# Mutating a minibinder against a Roadblock/LAMTOR2 domain protein

The target is a Roadblock/LAMTOR2 domain-containing protein from Chloroflexota.

Target sequence: MISGSGQQTESLPADTPTLPEKVSKHLQDLWYESGAEMVILLNTNREPLQVIGETDQNKISHLAAFVADNFMAVTELASLLGDNTSTFKSSYHEGNQYNIYSLDINGDLLLSIVFDAKRKPGPIWIFARQAAAALASLFPARTQ

Starting binder sequence: KKVALQVKLGETTIIKTAAREKDDGSYHILFRSYDANDPNADENYREVSGSIRTAETLHEFIRWYFDNEFDDPGAAAVAEKVIDRIDEALA

A model of the two together, with the target as the first chain:
Amino acid sequence: MISGSGQQTESLPADTPTLPEKVSKHLQDLWYESGAEMVILLNTNREPLQVIGETDQNKISHLAAFVADNFMAVTELASLLGDNTSTFKSSYHEGNQYNIYSLDINGDLLLSIVFDAKRKPGPIWIFARQAAAALASLFPARTQ
Amino acid sequence: KKVALQVKLGETTIIKTAAREKDDGSYHILFRSYDANDPNADENYREVSGSIRTAETLHEFIRWYFDNEFDDPGAAAVAEKVIDRIDEALA
């Protein structure tokens, strides 16, 4: 029987963008429209999944780890408000040279925007929230 | 010094706020918002934090939070009340 098993055909190129390509498009649009120095999508293990605007892997690694650690740093203030899990978090950090705005997308992914410290965060906030919403529609919350 | 407070926006939105002045004179602030009628609020809340260098930029951050997080005409007035409460508590 030929029909179901043992068939391997060469995959044709798809006309429809893949999930990584859809993600890349949103990150590139965010980077371009916001003027950010760098845009990073990370998983919960602090691993960069995609990076726009930076190619030095050591710099990318250090910033990714810093973003993940900083996102967790609010524990003391959170205890004043009670023990909780969170379904959405964002954080903003003012640095000496760069500011960093980070958003949780669906509990599994972090979107971080690194921009010049001389810039006001308001426009970055708007672009970042729009991009995070678009990305969330591509990555529904996982059952856990 | 540190502060925790709660405000309401509109009929159903609860916003809990915690803030402190750090030893270097900068500020740490946390917002947690949810729908008072949501039986799963413990799982459905939104959390936003900031590490902010000065009181001026802290006020700007608070105003931007309320302006961008909520689509409610009362948000700006609530932001000013939060600013006043934080200023009083951290003075």

All structures and binding effects here are predicted by computer; none was measured at the bench.

## Design 1

The mutation p.Ser49Asn sits in binder strand 4, where serine rests against target Val74 and pairs its backbone with Ser90 and Tyr92. The design ranks level with the start, which remains the current lead. Asparagine keeps these contacts and adds hydrogen bonds to Ser90 and Ser91, apparently to no advantage.

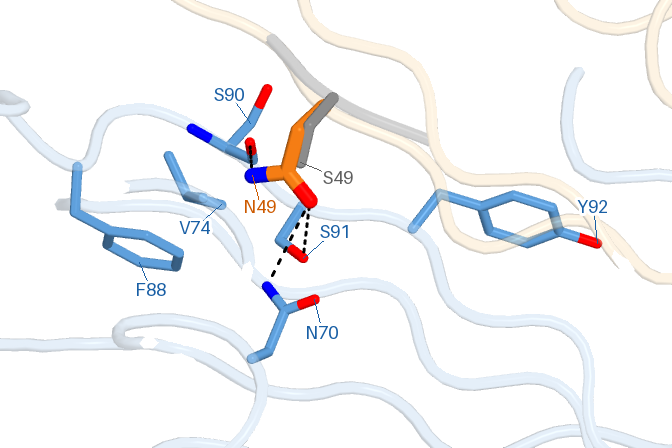
The p.Ser49Asn site with target Val74, Ser90, Ser91 and Tyr92 (old side chain gray, new one orange, target residues blue). In every panel, a dashed line is a polar contact in that particular model; a bond that most other predictions lack is treated as absent in the text.

## Design 2

Here p.Asp42Asn alters a loop residue that grazes target Asn84 and Thr85, and p.Glu60Arg a helix 1 residue with no stable target contact. Predicted binding is essentially unchanged, and neither is kept. Neither new side chain engages the target, which probably explains the indifference to charge.

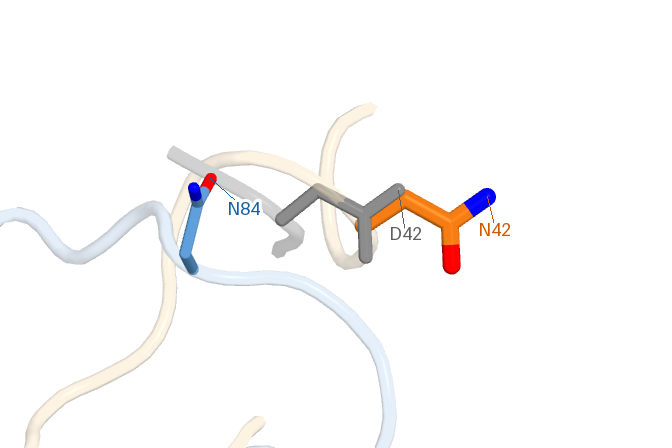
The p.Asp42Asn site with target Asn84.

## Design 3

In strand 4, p.Val48Pro replaces a valine that only brushes target Ser90. The score does not separate this design from the current lead, which stands. Proline brushes the same residue, and although it often disrupts strands, it seems tolerated here.

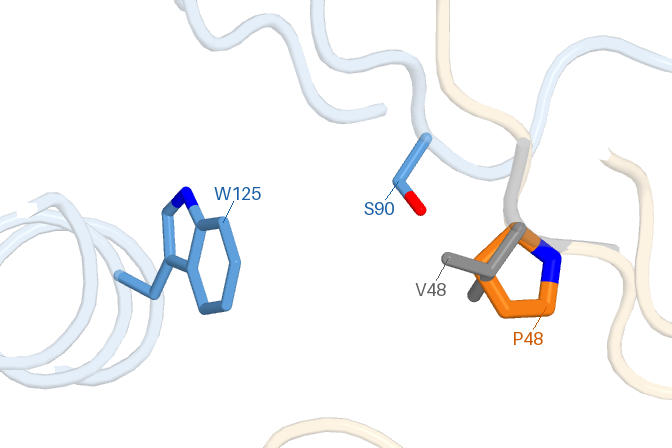
The p.Val48Pro site with target Ser90 and Trp125.

## Design 4

With p.Ser51Ala, strand 4 loses a serine that lies against target His93 and pairs its backbone with Tyr92 and Glu94. The ranking holds steady, so serine stays. Alanine preserves all these contacts, suggesting that the hydroxyl is dispensable.

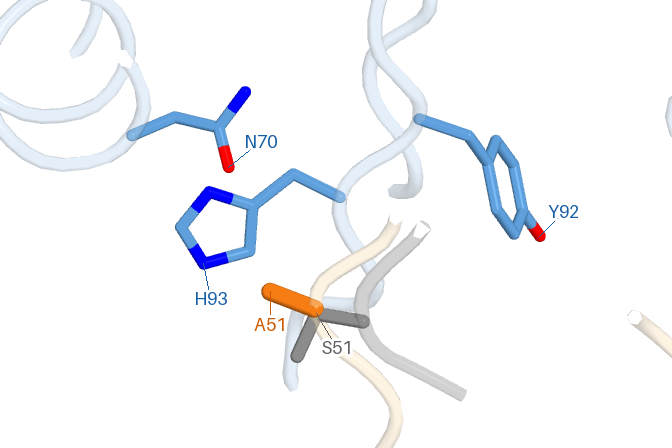
The p.Ser51Ala site with target Asn70, Tyr92 and His93.

## Design 5

The mutation p.Glu47Asp shortens a strand 4 residue in glancing contact with target Ser86, Phe88, Lys89 and Ser90. It is predicted to boost binding, and this design becomes the current lead. Asp47 pairs its backbone with target Lys89, and binder Arg46 now packs against that lysine. With the charge unchanged, the shorter side chain may simply let the strands settle together.

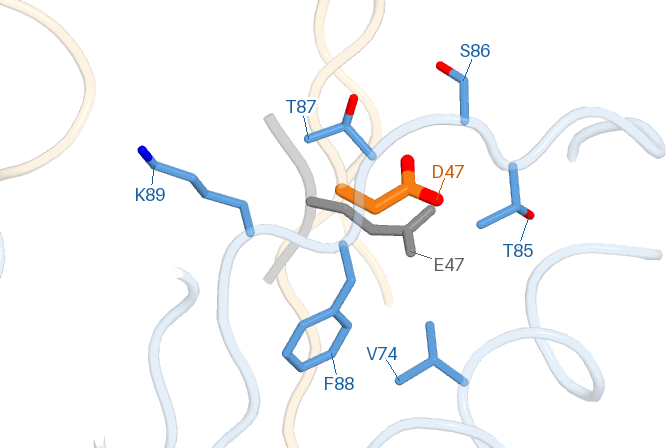
The p.Glu47Asp site with target Ser86, Thr87, Phe88 and Lys89.

## Design 6

Next door, p.Arg46Tyr removes that arginine, which leans on target Lys89 and lies near the positive charges of both Lys89 and Arg129. This design is inferior by the score and is dropped. Tyrosine only skims target Ser90, Tyr101 and Arg129, and the backbone pairing of binder Asp47 with Lys89 disappears. Lost packing and pairing seem to outweigh any relief from repulsion.

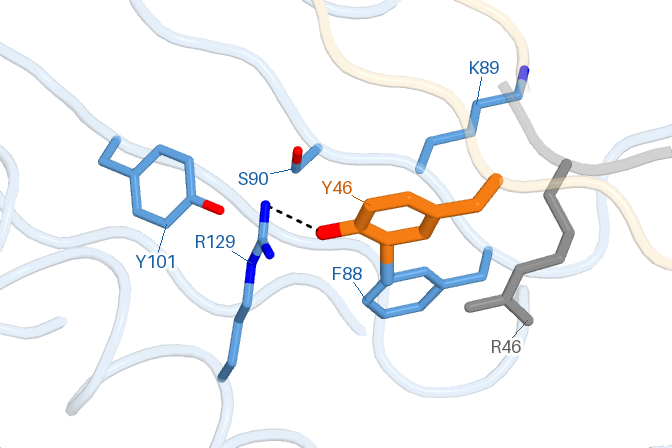
The p.Arg46Tyr site with target Lys89, Ser90, Tyr101 and Arg129.

## Design 7

This design combines p.Thr17Tyr in strand 2 with p.Glu60Val in helix 1, whose old residues graze target Leu81 and Trp125, respectively. It ranks alongside the current lead and is not adopted. Tyr17 still only grazes Leu81 and Val60 has no lasting contact, so the added hydrophobic surface appears to go unused.

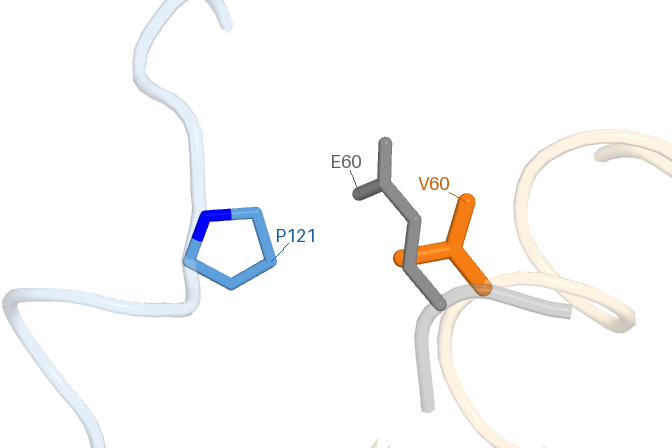
The p.Glu60Val site with target Pro121.

## Design 8

The mutation p.Ser49Thr adds a methyl group to the strand 4 serine, which touches target Val74, pairs with Ser90 and Tyr92, and here also hydrogen-bonds to Ser91. The design ranks higher and takes over as the current lead. Threonine makes the same contacts, while binder Asp47 gains backbone pairing with target Thr87 and binder Trp64 reaches target Ile126. Threonine's preference for strands may help, though its own contacts do not explain the gain.

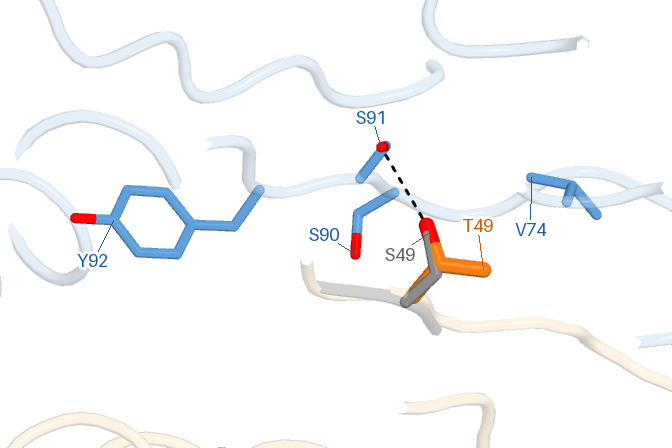
The p.Ser49Thr site with target Val74, Ser90, Ser91 and Tyr92.

## Design 9

Three mutations arrive together: p.Asp42His in a loop, and p.Trp64Met and p.Asn68Leu in helix 1. Asp42 brushes target Thr85, Trp64 lies against Trp125, Ile126 and Arg129, and Asn68 packs against and hydrogen-bonds to Arg129. The combination is superior by the score, and all three carry forward.

His42 makes no stable contact, Met64 covers target Pro121 and Trp125, and Leu68 and binder Val48 also gather on Trp125. Binder Asp47 gives up its pairing with target Thr87 and gains one with Ser90. Aliphatic side chains fitting around the target's tryptophan are a plausible cause, but no single mutation can be credited.

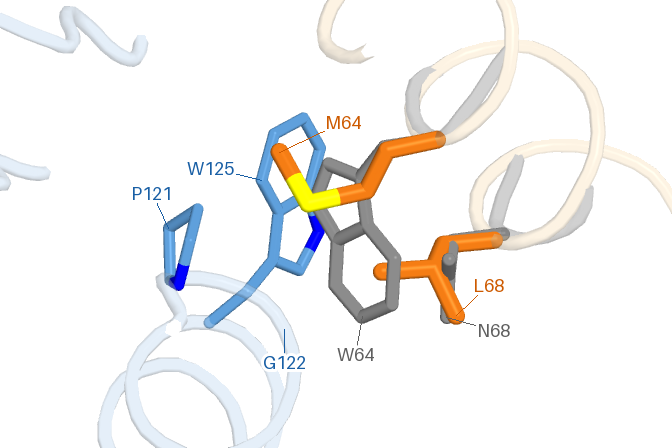
The p.Trp64Met and p.Asn68Leu sites with target Pro121, Gly122 and Trp125, the old binder superposed on the new pose.

## Design 10

Here p.Thr49Ser restores the original strand 4 residue, and p.Arg53Leu changes the loop just beyond. Thr49 contacts target Val74, Ser90 and Tyr92, while Arg53 lies against Glu94 and Asn96 and hydrogen-bonds to both. Together they are predicted to boost binding, giving a new current lead.

Ser49 keeps the strand pairing and bonds to target Ser91. Leu53 retains the backbone bond to Glu94, loses the bond to Asn96, and spreads across Glu94, Gly95 and Asn96. That snug fit may be the benefit, especially as threonine previously outranked serine, but the mutations are not tested separately here.

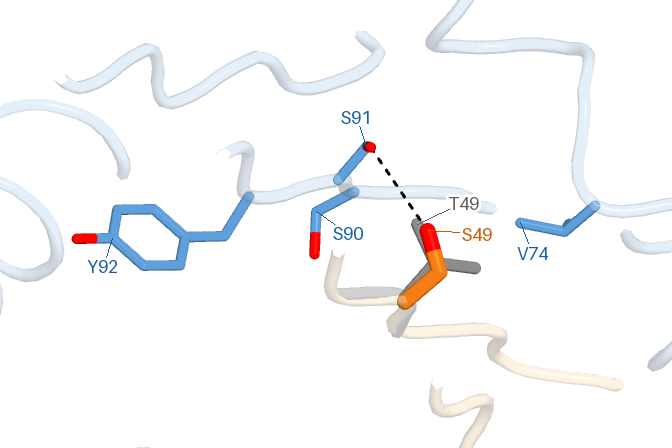
The p.Thr49Ser site with target Val74, Ser90, Ser91 and Tyr92.

## Design 11

In strand 4, p.Ile52Leu moves the branch point of a side chain that rests on target Tyr92. The design ranks far lower and is discarded. Leu52 contacts Glu94 instead, while binder Leu53 shifts onto Tyr92, losing its bond to Glu94 and its packing with Gly95 and Asn96. Isoleucine's shape probably holds this end of the strand in place.

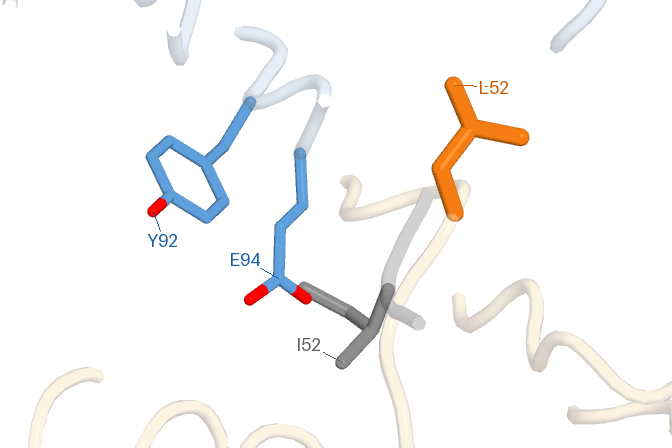
The p.Ile52Leu site with target Tyr92 and Glu94.

## Design 12

The helix 1 mutation p.Glu69Trp replaces a glutamate that forms a salt bridge with target Arg129. It is predicted to diminish binding, so glutamate stays. Tryptophan packs against target Phe88 and Arg129, and binder Met64 loses touch with target Gly122. The new packing seems a poor substitute for the charge pair.

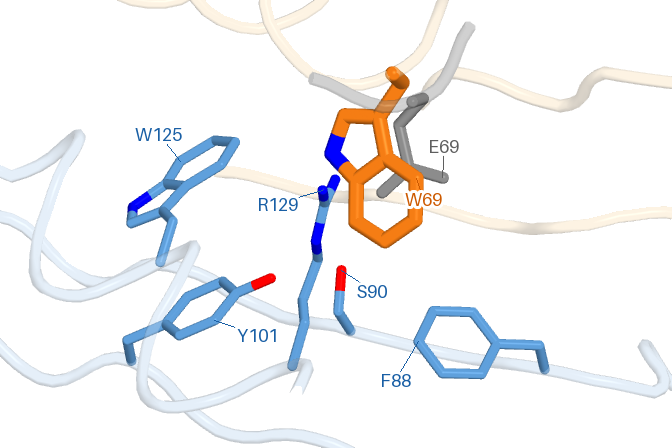
The p.Glu69Trp site with target Phe88, Trp125 and Arg129.

## Design 13

In strand 3, p.His28Asp exchanges a histidine lying against target Leu77. Little changes by the score, and the current lead remains. Aspartate touches the same leucine, suggesting that this contact does not need a ring.

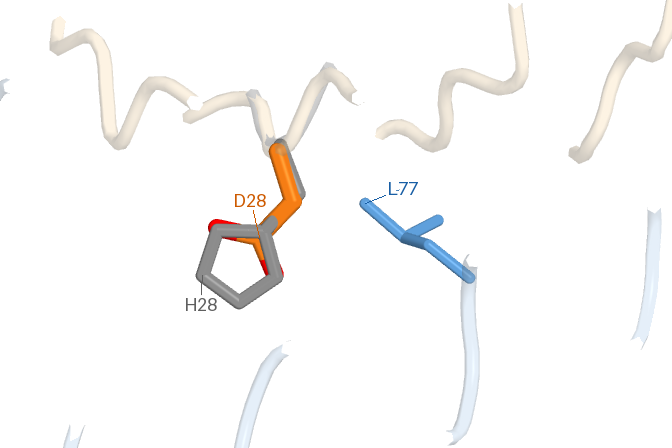
The p.His28Asp site with target Leu77.

## Design 14

The mutation p.Thr54Asp puts a negative charge on a loop residue that just reaches target Glu94. The result is markedly inferior by the score and is set aside. Aspartate has equally little contact, but binder Leu53 lets go of target Gly95, and binder Tyr45 of Ser86 and its pairing with Thr87. Repulsion from Glu94 or an altered loop shape could be responsible; the direct contacts cannot account for so large a loss.

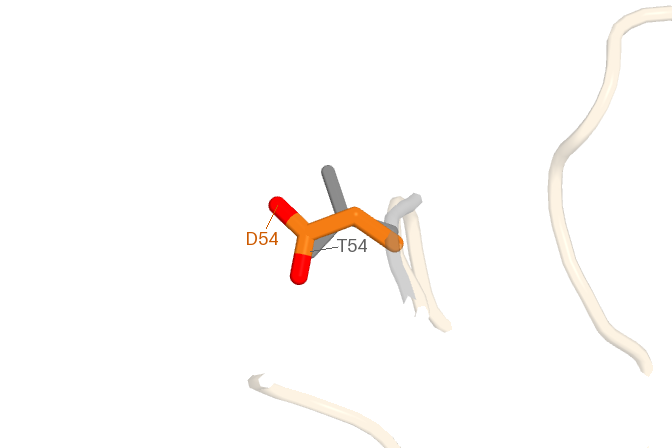
The p.Thr54Asp site, with no target residue near enough to draw.

## Design 15

In strand 2, p.Ala18Ile enlarges an alanine nestled against Leu77, Leu80 and Leu81 of a target helix. This design ranks lower, and alanine is retained. Isoleucine reaches only Leu80 and Leu81, while binder Lys2 and Arg20 lose their packing on Leu80 and Leu77, respectively. The extra bulk probably props the sheet away from the helix.

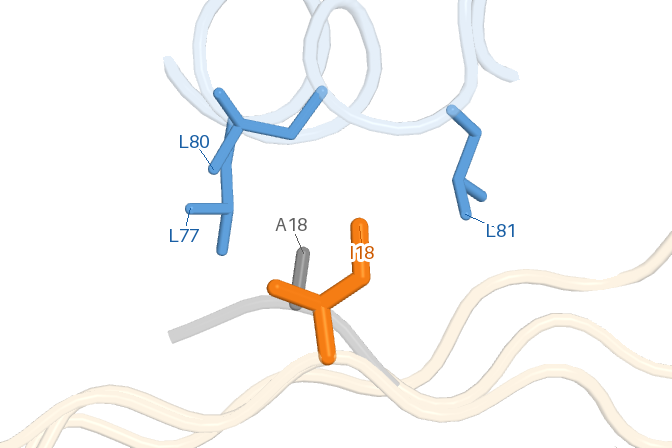
The p.Ala18Ile site with target Leu77, Leu80 and Leu81.

## Design 16

This design pairs p.Tyr45Ala in a loop with p.Glu88Ala in helix 2. Tyr45 packs against target Ser86 and bonds through its backbone to Thr87, whereas binder Glu88 has no stable contact. Predicted binding is about the same, and neither is adopted. Ala45 only brushes target Ser86, Thr87 and Phe88, and Ala88 stays clear. New packing of binder Asp47 on target Lys89 may compensate, or the tyrosine may contribute little.

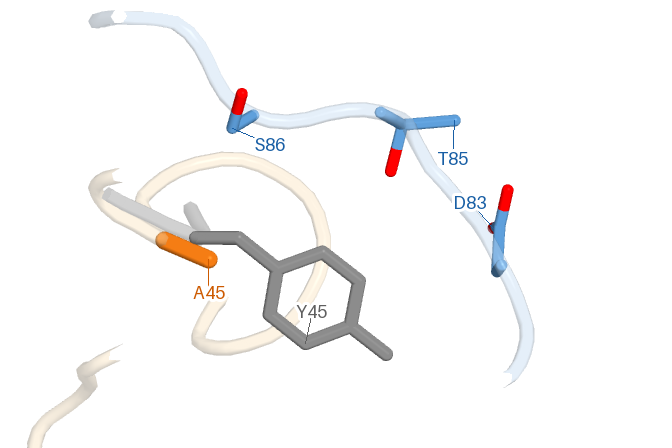
The p.Tyr45Ala site with target Asp83, Thr85 and Ser86.

## Design 17

In helix 1, p.Thr57Ser trims a threonine that touches and hydrogen-bonds to target Glu94. It ranks even with the current lead, which is kept. Serine loses the packing but preserves the hydrogen bond, so the methyl group appears to matter little.

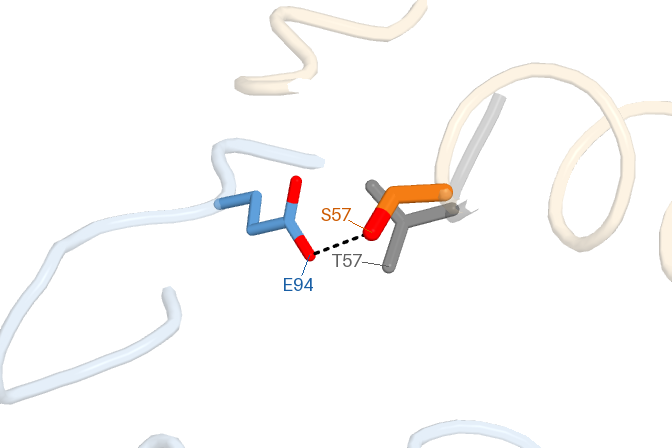
The p.Thr57Ser site with target Glu94.

## What the target wants from a binder

The best overall is design 10, which ranks far higher than the start and has a confidently predicted interface. It carries p.Asp42His, p.Glu47Asp, p.Arg53Leu, p.Trp64Met and p.Asn68Leu, with position 49 back at serine.

Final binder sequence: KKVALQVKLGETTIIKTAAREKDDGSYHILFRSYDANDPNAHENYRDVSGSILTAETLHEFIRMYFDLEFDDPGAAAVAEKVIDRIDEALA

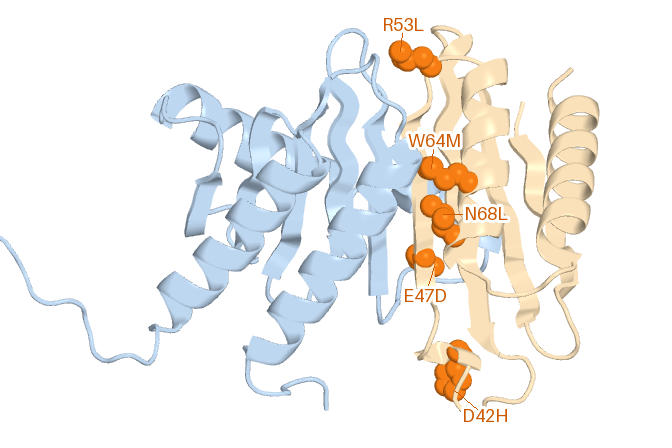
The final complex, with the target pale blue, the binder pale orange and side chains that differ from the start as orange spheres.

The predictions favor a binder strand that pairs with the target's Phe88 to Glu94 stretch through positions 47, 49 and 51. Short side chains suit these positions: aspartate at 47, serine or threonine at 49, and serine or alanine at 51. Flanking them, the models prefer arginine to tyrosine at 46 and strongly prefer isoleucine to leucine at 52, against target Tyr92. Binder Leu53 and a hydroxyl at 57 meet target Glu94.

On one side of this strand, the target's Leu77, Leu80 and Leu81 are covered by the binder's sheet, including Leu30 and a small residue at 18. On the other, the favored design surrounds target Trp125 with binder Val48, Phe61, Met64, Tyr65 and Leu68, and offers Glu69 to target Arg129.

The predictions argue against added bulk at binder position 18, aspartate at 54 and trading the salt bridge at 69 for an aromatic ring. They show little preference among the residues tried at 17, 28, 45, 60 and 88.